# Side-chain recognition between a minibinder and a HIT family protein

The target was a HIT family protein from Bacillales.

Target sequence: MRTITLANGETVEVECLSCALVNGLIEPEGGVVMVTEHFHAHQDVAYPIPGLIILASKRHLKSLDELTEEERIDYITVLAEIRKAQRNVLGIESVYYFYNEDTTHHFHTWMVPR

Starting minibinder sequence: SKRLDIEIVMEIDEDGNNVMVFYGLNLDTGRRMRLDITFRKDGTVLVITYDEDGNPLSVTDLEDSDHFPRPVAIFLRLL

The predicted pose of the binder on its target:
Amino acid sequence: MRTITLANGETVEVECLSCALVNGLIEPEGGVVMVTEHFHAHQDVAYPIPGLIILASKRHLKSLDELTEEERIDYITVLAEIRKAQRNVLGIESVYYFYNEDTTHHFHTWMVPR
Amino acid sequence: SKRLDIEIVMEIDEDGNNVMVFYGLNLDTGRRMRLDITFRKDGTVLVITYDEDGNPLSVTDLEDSDHFPRPVAIFLRLL
């Protein structure tokens, strides 16, 4: 169980933040950016920053190799769509992609505008 | 938008922890800052942002590595 402090100062307790967001238990302040068959994209619940997008799998899985072929195709496709939107809507010219795994991890990728 | 020069280096500290070090330079102002992210063996993460004189501006402990890119994003905005 983790206590998460949202951008508005409220706190919530969750087992997995990504699962809570995917299931609609927590509403991110900036809203949901995009949802595909297998993925959910949103802003940071604690520190929303324009153009910073977190892409999380709907299924609770930990590592890249646990994705099915269909999930892998969806993943790269939605990343490219988000990257295009960052450029076209916000004028973001470069993005850092951060992906890491942890033992209590839920698969997600940070797209950080530079 | 800012023009930034960022160098990222992986180091190992005296306790054997992996440290991700960001050396930042704002090409417009000449400001230099550094960000250290120490991934401890117990899974916790220590984040230290340094000002241009090398003094800690902030020290943050994270329970795990899931949100380490947030300090990076904040650092890029401060720089």

All structures and binding changes described here were computed predictions, not measurements.

## Round 1: p.Leu4Ile, p.Asp64Glu and p.Asp66Asn

The combination of p.Leu4Ile, p.Asp64Glu and p.Asp66Asn was predicted to be affinity-neutral, so the starting binder remained the template, the best design so far. Binder Ile4 packed against target Arg114 where leucine had made a backbone hydrogen bond, and Glu64 preserved a salt bridge to target Arg2. Asn66 gave up its own bridge to Arg2 and hydrogen bonds to target His105 and His108. Nearby, binder Ser65 released target Asn100, and binder His67 left target Trp110. This loop apparently tolerated considerable rearrangement.

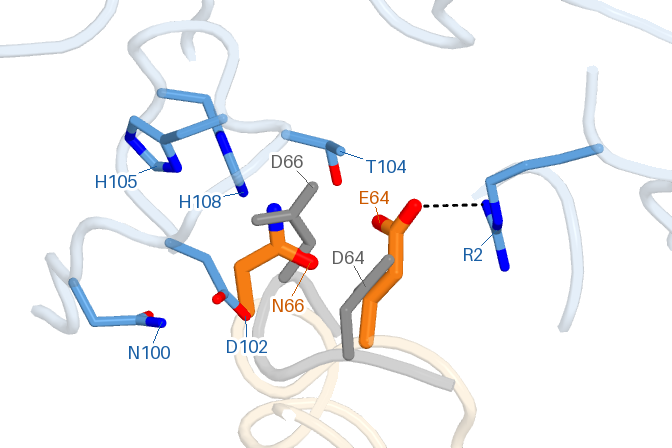
Binder mutations p.Asp66Asn and p.Asp64Glu, with old side chains in gray, new ones in orange, and target residues including Arg2, His105 and His108 in blue. Here and below, any dashes link polar atoms that lie close in one sampled model; the text counts only contacts that most of the models share.

## Round 2: p.Asp66Leu

With p.Asp66Leu in place, the binder roughly matched the template in predicted binding, and the mutation was not kept. Leucine lost the salt bridge to target Arg2 but packed against target Asp102 and His105, retaining a backbone hydrogen bond to Trp110. Removing a negative charge near Asp102 may have offset the lost polar contacts.

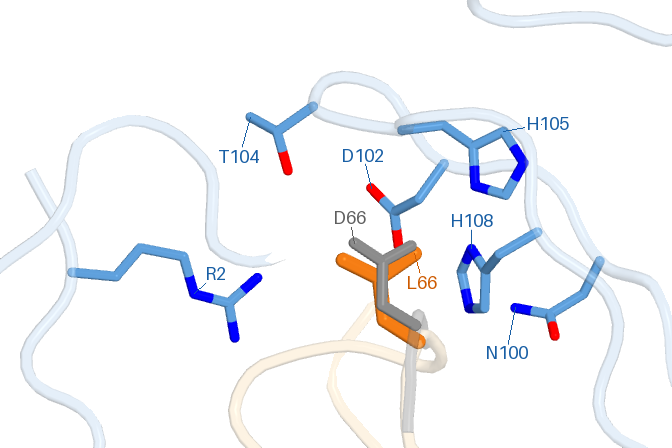
Binder mutation p.Asp66Leu beside target Arg2, Asp102, His105 and His108.

## Round 3: p.Leu4Trp, p.Asp64Glu and p.Arg70Ala

For the variant carrying p.Leu4Trp, p.Asp64Glu and p.Arg70Ala, predicted binding strength shrank sharply, and the template stood. Binder Arg70 had formed a salt bridge with target Asp44 and lain against Tyr47 and Trp110, while binder Leu4 had a backbone hydrogen bond to target Arg114. The variant could not be placed reliably on the target. Because Glu64 had been tolerated in round 1, the shortened side chain at 70 or the bulky one at 4 seemed the likelier cause.

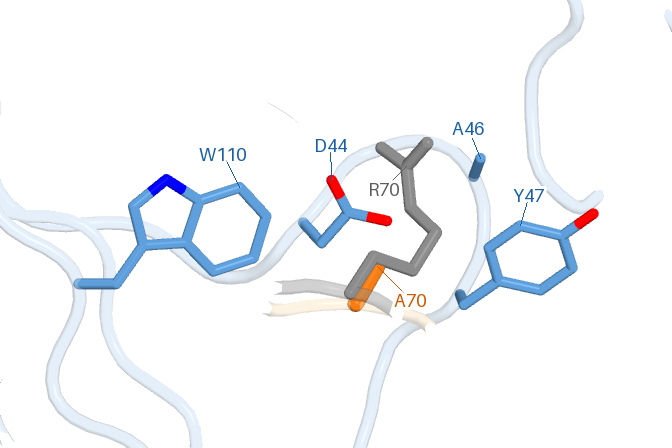
Binder mutation p.Arg70Ala with target Asp44, Ala46, Tyr47 and Trp110.

## Round 4: p.His67Ser, p.Arg77Tyr and p.Leu78Gln

Introduced into the template, p.His67Ser, p.Arg77Tyr and p.Leu78Gln produced a gain in predicted binding, and all were carried forward. Binder Arg77 had rested on target Ile49, whereas tyrosine covered both Ile49 and Pro50, a nonpolar patch plausibly better suited to an aromatic ring. Binder Ser67 only grazed target Trp110, against which histidine had packed, and Gln78 came into faint contact with target Tyr47.

Elsewhere, binder Arg70 gained packing on target Ala46, and Ala73 on target Leu52 and Val112, while the binder loop lost hydrogen bonds to target Asp102 and His105. The helix may have seated more closely, although no single mutation could be credited.

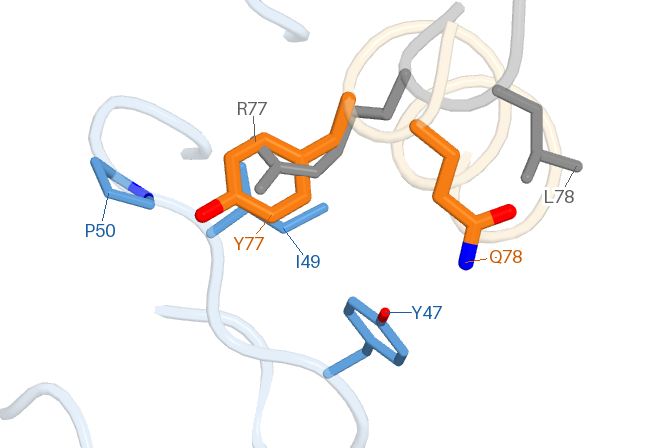
Binder mutations p.Arg77Tyr and p.Leu78Gln with target Tyr47, Ile49 and Pro50.

## Round 5: p.Pro56Glu

The prediction for p.Pro56Glu was affinity-neutral, and the template kept its proline. Neither residue made lasting contact with the target from this binder loop, which probably explained why the added charge mattered little.

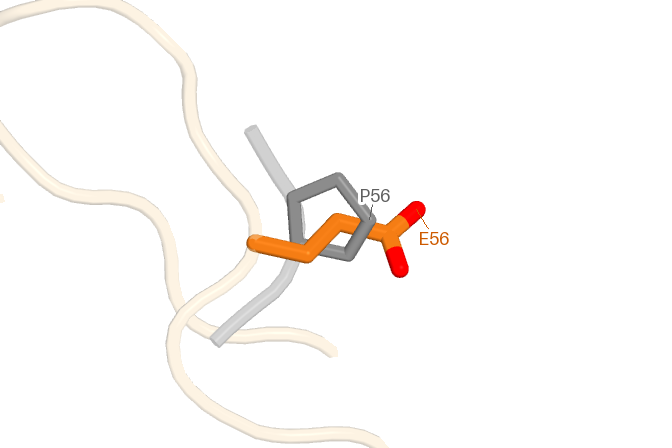
Binder mutation p.Pro56Glu, with no target residue near enough to be drawn.

## Round 6: p.Phe22Val

With p.Phe22Val in place, the binder was predicted to perform about as well as the template, which was retained. Binder Phe22 had packed against target Phe98 in the starting design, but by now only brushed target Tyr96. Valine made no persistent contact, while binder Ser65 regained a backbone hydrogen bond to target Asp102 and binder Asp64 drew near that same acid. The ring appeared dispensable for recognition.

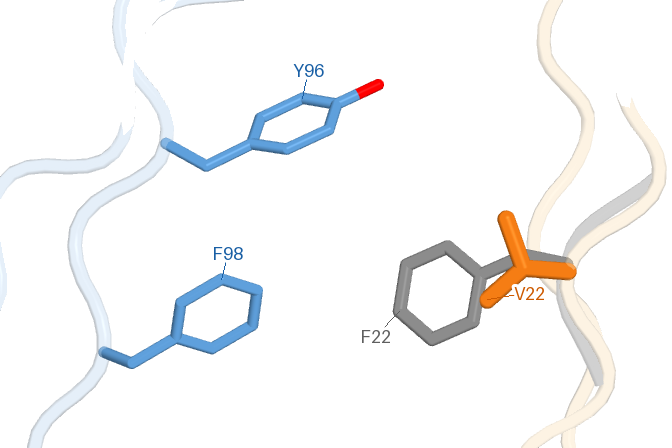
Binder mutation p.Phe22Val near target Tyr96 and Phe98.

## Round 7: p.Val72Lys

For the p.Val72Lys variant, computed binding strength fell steeply, and valine stayed. Binder Val72 had packed against target Phe98. Lysine found no stable partner, and the binder adopted a different pose. A long, charged side chain was probably too costly to bury where a compact hydrophobic one had met the aromatic ring.

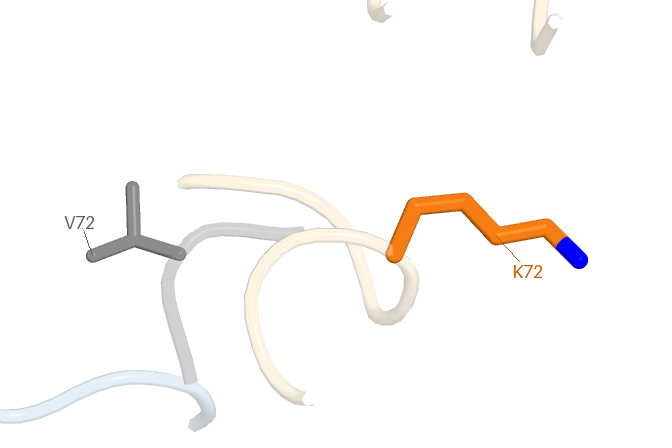
Binder mutation p.Val72Lys, with the old binder superimposed on the new pose and no target residue close enough to be drawn.

## Round 8: p.Leu76Ile

Introduced into the template, p.Leu76Ile produced no net change in predicted binding and was not adopted. Like leucine, isoleucine lay against target Tyr96 and Arg114, suggesting that this site accepted either branching pattern in an aliphatic side chain. In the binder loop, Asp66 recovered its hydrogen bond to target His105, and Asp64 approached the like-charged target Asp102.

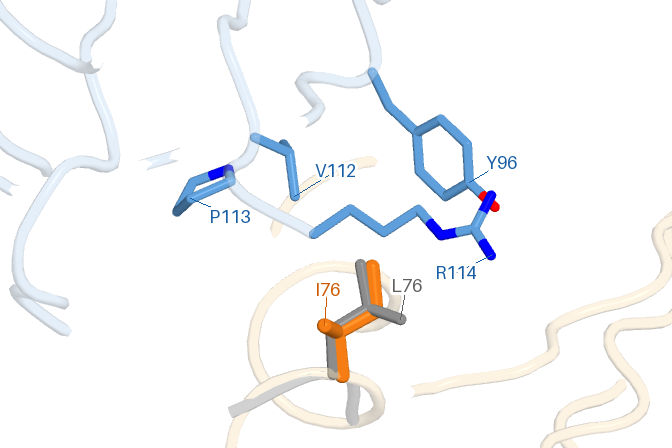
Binder mutation p.Leu76Ile with target Tyr96, Val112, Pro113 and Arg114.

## Round 9: p.Ile6Thr, p.Asp64Tyr and p.Asp66Gln

Together, p.Ile6Thr, p.Asp64Tyr and p.Asp66Gln were predicted to be affinity-reducing and were set aside. Binder Thr6 exchanged packing on target Arg114 for hydrogen bonds to Tyr96 and Arg114, and binder Leu4 lost its backbone bond to that arginine. Binder Tyr64 made no sustained contact, and Gln66 only skimmed target Asn100, Asp102 and Trp110.

Neither loop position now paired with target Arg2, whereas in rounds 1 and 2 an acid at 64 had still done so. This could account for the loss, but so could the change on the strand.

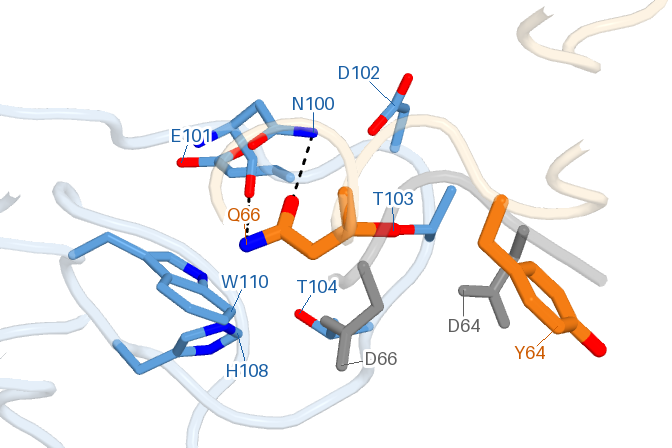
Binder mutations p.Asp66Gln and p.Asp64Tyr near target Asn100, Asp102, Thr103 and Trp110.

## Round 10: p.Arg70Phe

With p.Arg70Phe in place, the binder fell far below the template in predicted binding, and arginine was retained. Binder Arg70 had packed against target Asp44, Ala46, Tyr47 and Trp110 while pairing its charge with Asp44. No dependable bound arrangement emerged for phenylalanine. This lone substitution suggested that an aromatic ring could not replace arginine's combination of flexible reach and positive charge, even among aromatic neighbours.

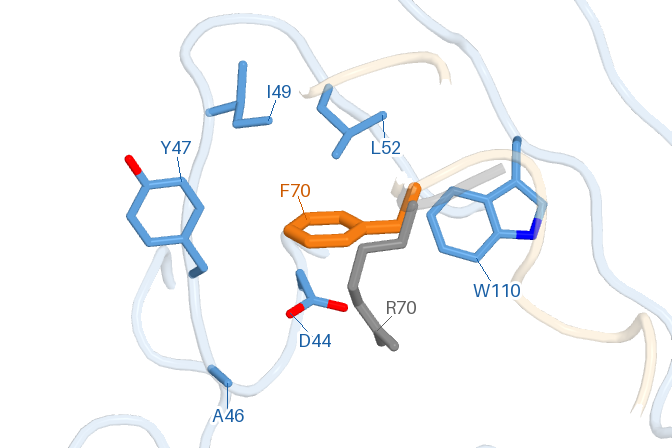
Binder mutation p.Arg70Phe among target Asp44, Ala46, Tyr47 and Trp110.

## Round 11: p.Pro71Tyr

For the p.Pro71Tyr variant, predicted binding strength grew greatly, and it became the template. Neither proline nor tyrosine held steady contact with the target, so the contacts did not explain the gain. Proline restricts the backbone and lacks an amide hydrogen, and its replacement may have helped the binder helix present the flanking Arg70 and Val72.

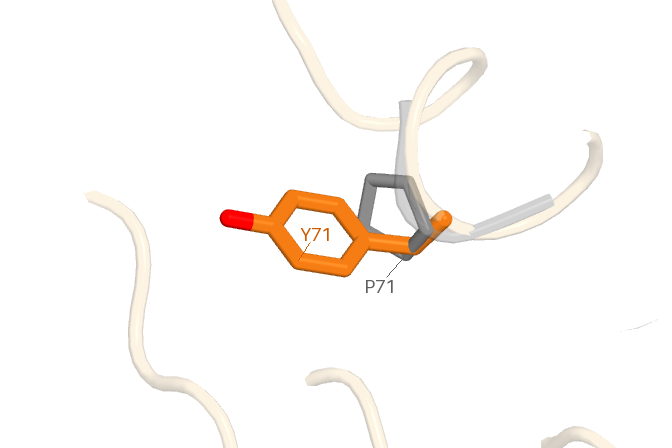
Binder mutation p.Pro71Tyr, with no target residue within drawing range.

## Round 12: p.Ser67Glu, p.Ile74Val and p.Leu76Glu

Introduced into the template, p.Ser67Glu, p.Ile74Val and p.Leu76Glu produced a large loss in predicted binding and were discarded. Binder residue 67 still only grazed target Trp110, and Val74 still packed against target Tyr47. Binder Glu76 stayed against target Tyr96 and Arg114, even adding a hydrogen bond to the tyrosine, which binder Val72 now also touched.

However, binder Ile6, Ala73 and Tyr77 lost their packing on target Arg114, Val112 and Pro50, respectively. A carboxylate in leucine's place may have unsettled the surrounding nonpolar contacts, though its effect was not isolated.

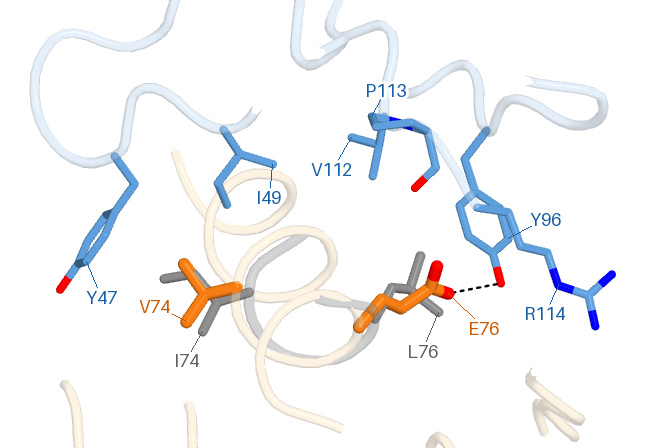
Binder mutations p.Leu76Glu and p.Ile74Val with target Tyr47, Tyr96, Val112 and Arg114.

## Round 13: p.Asp5Asn, p.Met20His and p.Ser65Glu

The set of p.Asp5Asn, p.Met20His and p.Ser65Glu was computed to be affinity-reducing, leaving the template unchanged. Binder residue 5 remained in marginal contact with target Arg114, and residue 20 had no regular partner before or after. Binder Ser65 had hydrogen-bonded to target Asn100, which glutamate scarcely reached, and binder Ile8 lost its packing on target Tyr96. The missing bonds, or another acid near target Asp102, offered possible explanations, without excluding the strand mutations.

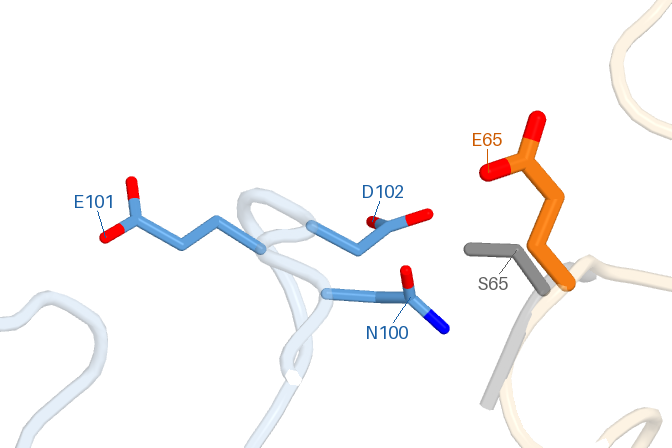
Binder mutation p.Ser65Glu beside target Asn100, Glu101 and Asp102.

## Round 14: p.Ile74Gln

With p.Ile74Gln in place, the binder underperformed the template in modelled binding, and isoleucine stayed. Both side chains packed against target Tyr47, so the difference presumably lay in the quality of that contact. A flexible, polar amide would offer the ring a poorer surface than a branched hydrocarbon.

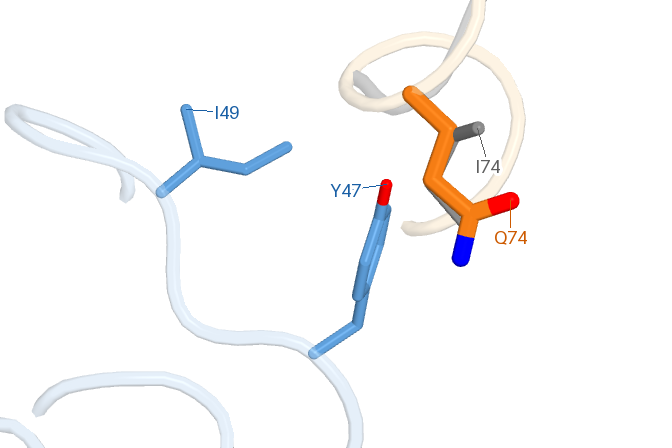
Binder mutation p.Ile74Gln beside target Tyr47 and Ile49.

## Round 15: p.Ser67His, p.Tyr71His and p.Leu76Asn

For the variant combining p.Ser67His, p.Tyr71His and p.Leu76Asn, expected binding strength dropped sharply, and none was kept. Binder His67 restored packing on target Trp110, while His71, like tyrosine, had no stable target contact. Binder Asn76 abandoned target Tyr96 and Arg114 for a hydrogen bond to the backbone of Pro113. Binder Arg70 and Ala73 also withdrew from target Ala46 and Val112, respectively. As in round 12, a polar residue at 76 accompanied reduced packing, but removing Tyr71 may also have mattered.

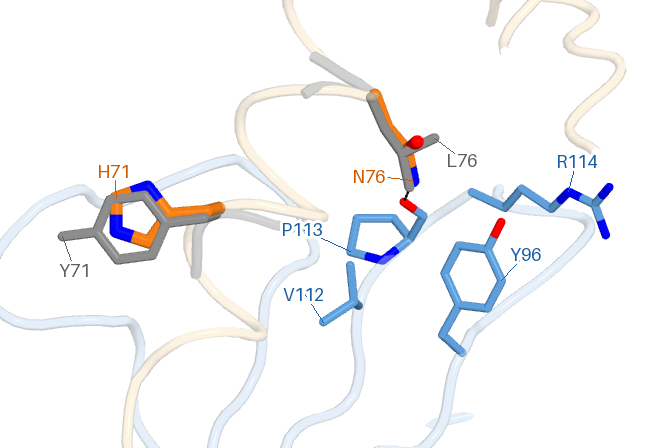
Binder mutations p.Leu76Asn and p.Tyr71His with target Tyr96, Val112, Pro113 and Arg114.

## Round 16: p.Asp64Met, p.Arg70Lys and p.Ala73Leu

Introduced into the template, p.Asp64Met, p.Arg70Lys and p.Ala73Leu produced a severe loss in predicted binding and were rejected. The variant's placement was too uncertain to assign new contacts. Methionine removed the acid at 64 that had paired with target Arg2. Lysine kept the charge that had met target Asp44 but lacked arginine's flat guanidinium group, and leucine may have been too large where alanine had fitted against target Leu52 and Val112. Their contributions could not be separated.

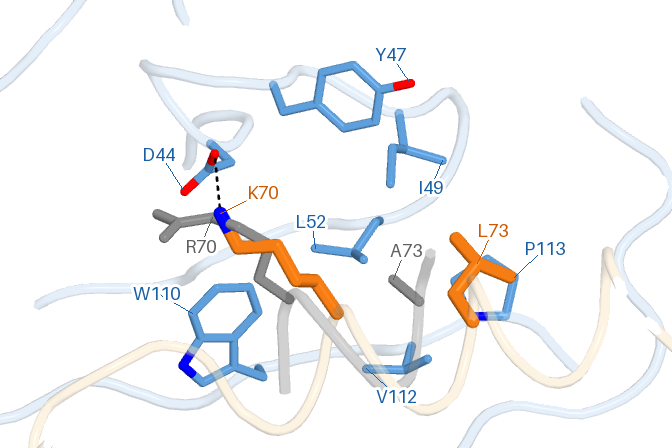
Binder mutations p.Arg70Lys and p.Ala73Leu with target Asp44, Leu52, Trp110 and Val112.

## The resulting design and the target's preferences

The best design was the template established in round 11. It carried p.His67Ser, p.Pro71Tyr, p.Arg77Tyr and p.Leu78Gln, had a confidently modelled interface, and was predicted to bind far better than the starting minibinder.

Final sequence: SKRLDIEIVMEIDEDGNNVMVFYGLNLDTGRRMRLDITFRKDGTVLVITYDEDGNPLSVTDLEDSDSFPRYVAIFLYQL

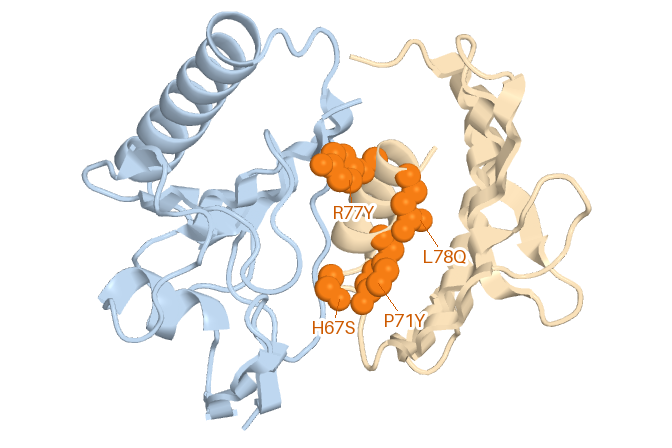
The whole final complex, with the target in pale blue, the binder in pale orange and side chains that differ from the start as orange spheres.

The predictions favored a largely hydrophobic binder helix with arginine at 70, paired with target Asp44 and laid against Ala46, Tyr47 and Trp110. Binder Phe68, Pro69 and a compact, nonpolar Val72 covered target Phe98. Aliphatic side chains suited position 74, against target Tyr47, and position 76, against target Tyr96 and Arg114. A small Ala73 facing target Leu52 and Val112, and an aromatic Tyr77 over target Ile49 and Pro50, belonged to the favored arrangement, although neither was tested alone. Tyrosine was strongly preferred to proline at 71 despite lacking a steady target partner.

Beside the helix, binder Leu4, Ile6 and Ile8 met the target's Arg114 and Tyr96 surface. The favored binder loop kept Ser65 for target Asn100 and an acid near target Arg2, while binder positions 22, 56 and 66 each tolerated a substitution. The predictions disfavored phenylalanine at 70, lysine at 72 and glutamine at 74. Less directly, through combined mutations, they argued against other replacements of Arg70, polar residues at 76, bulk at 73, glutamate at 65 and the removal of both Asp64 and Asp66.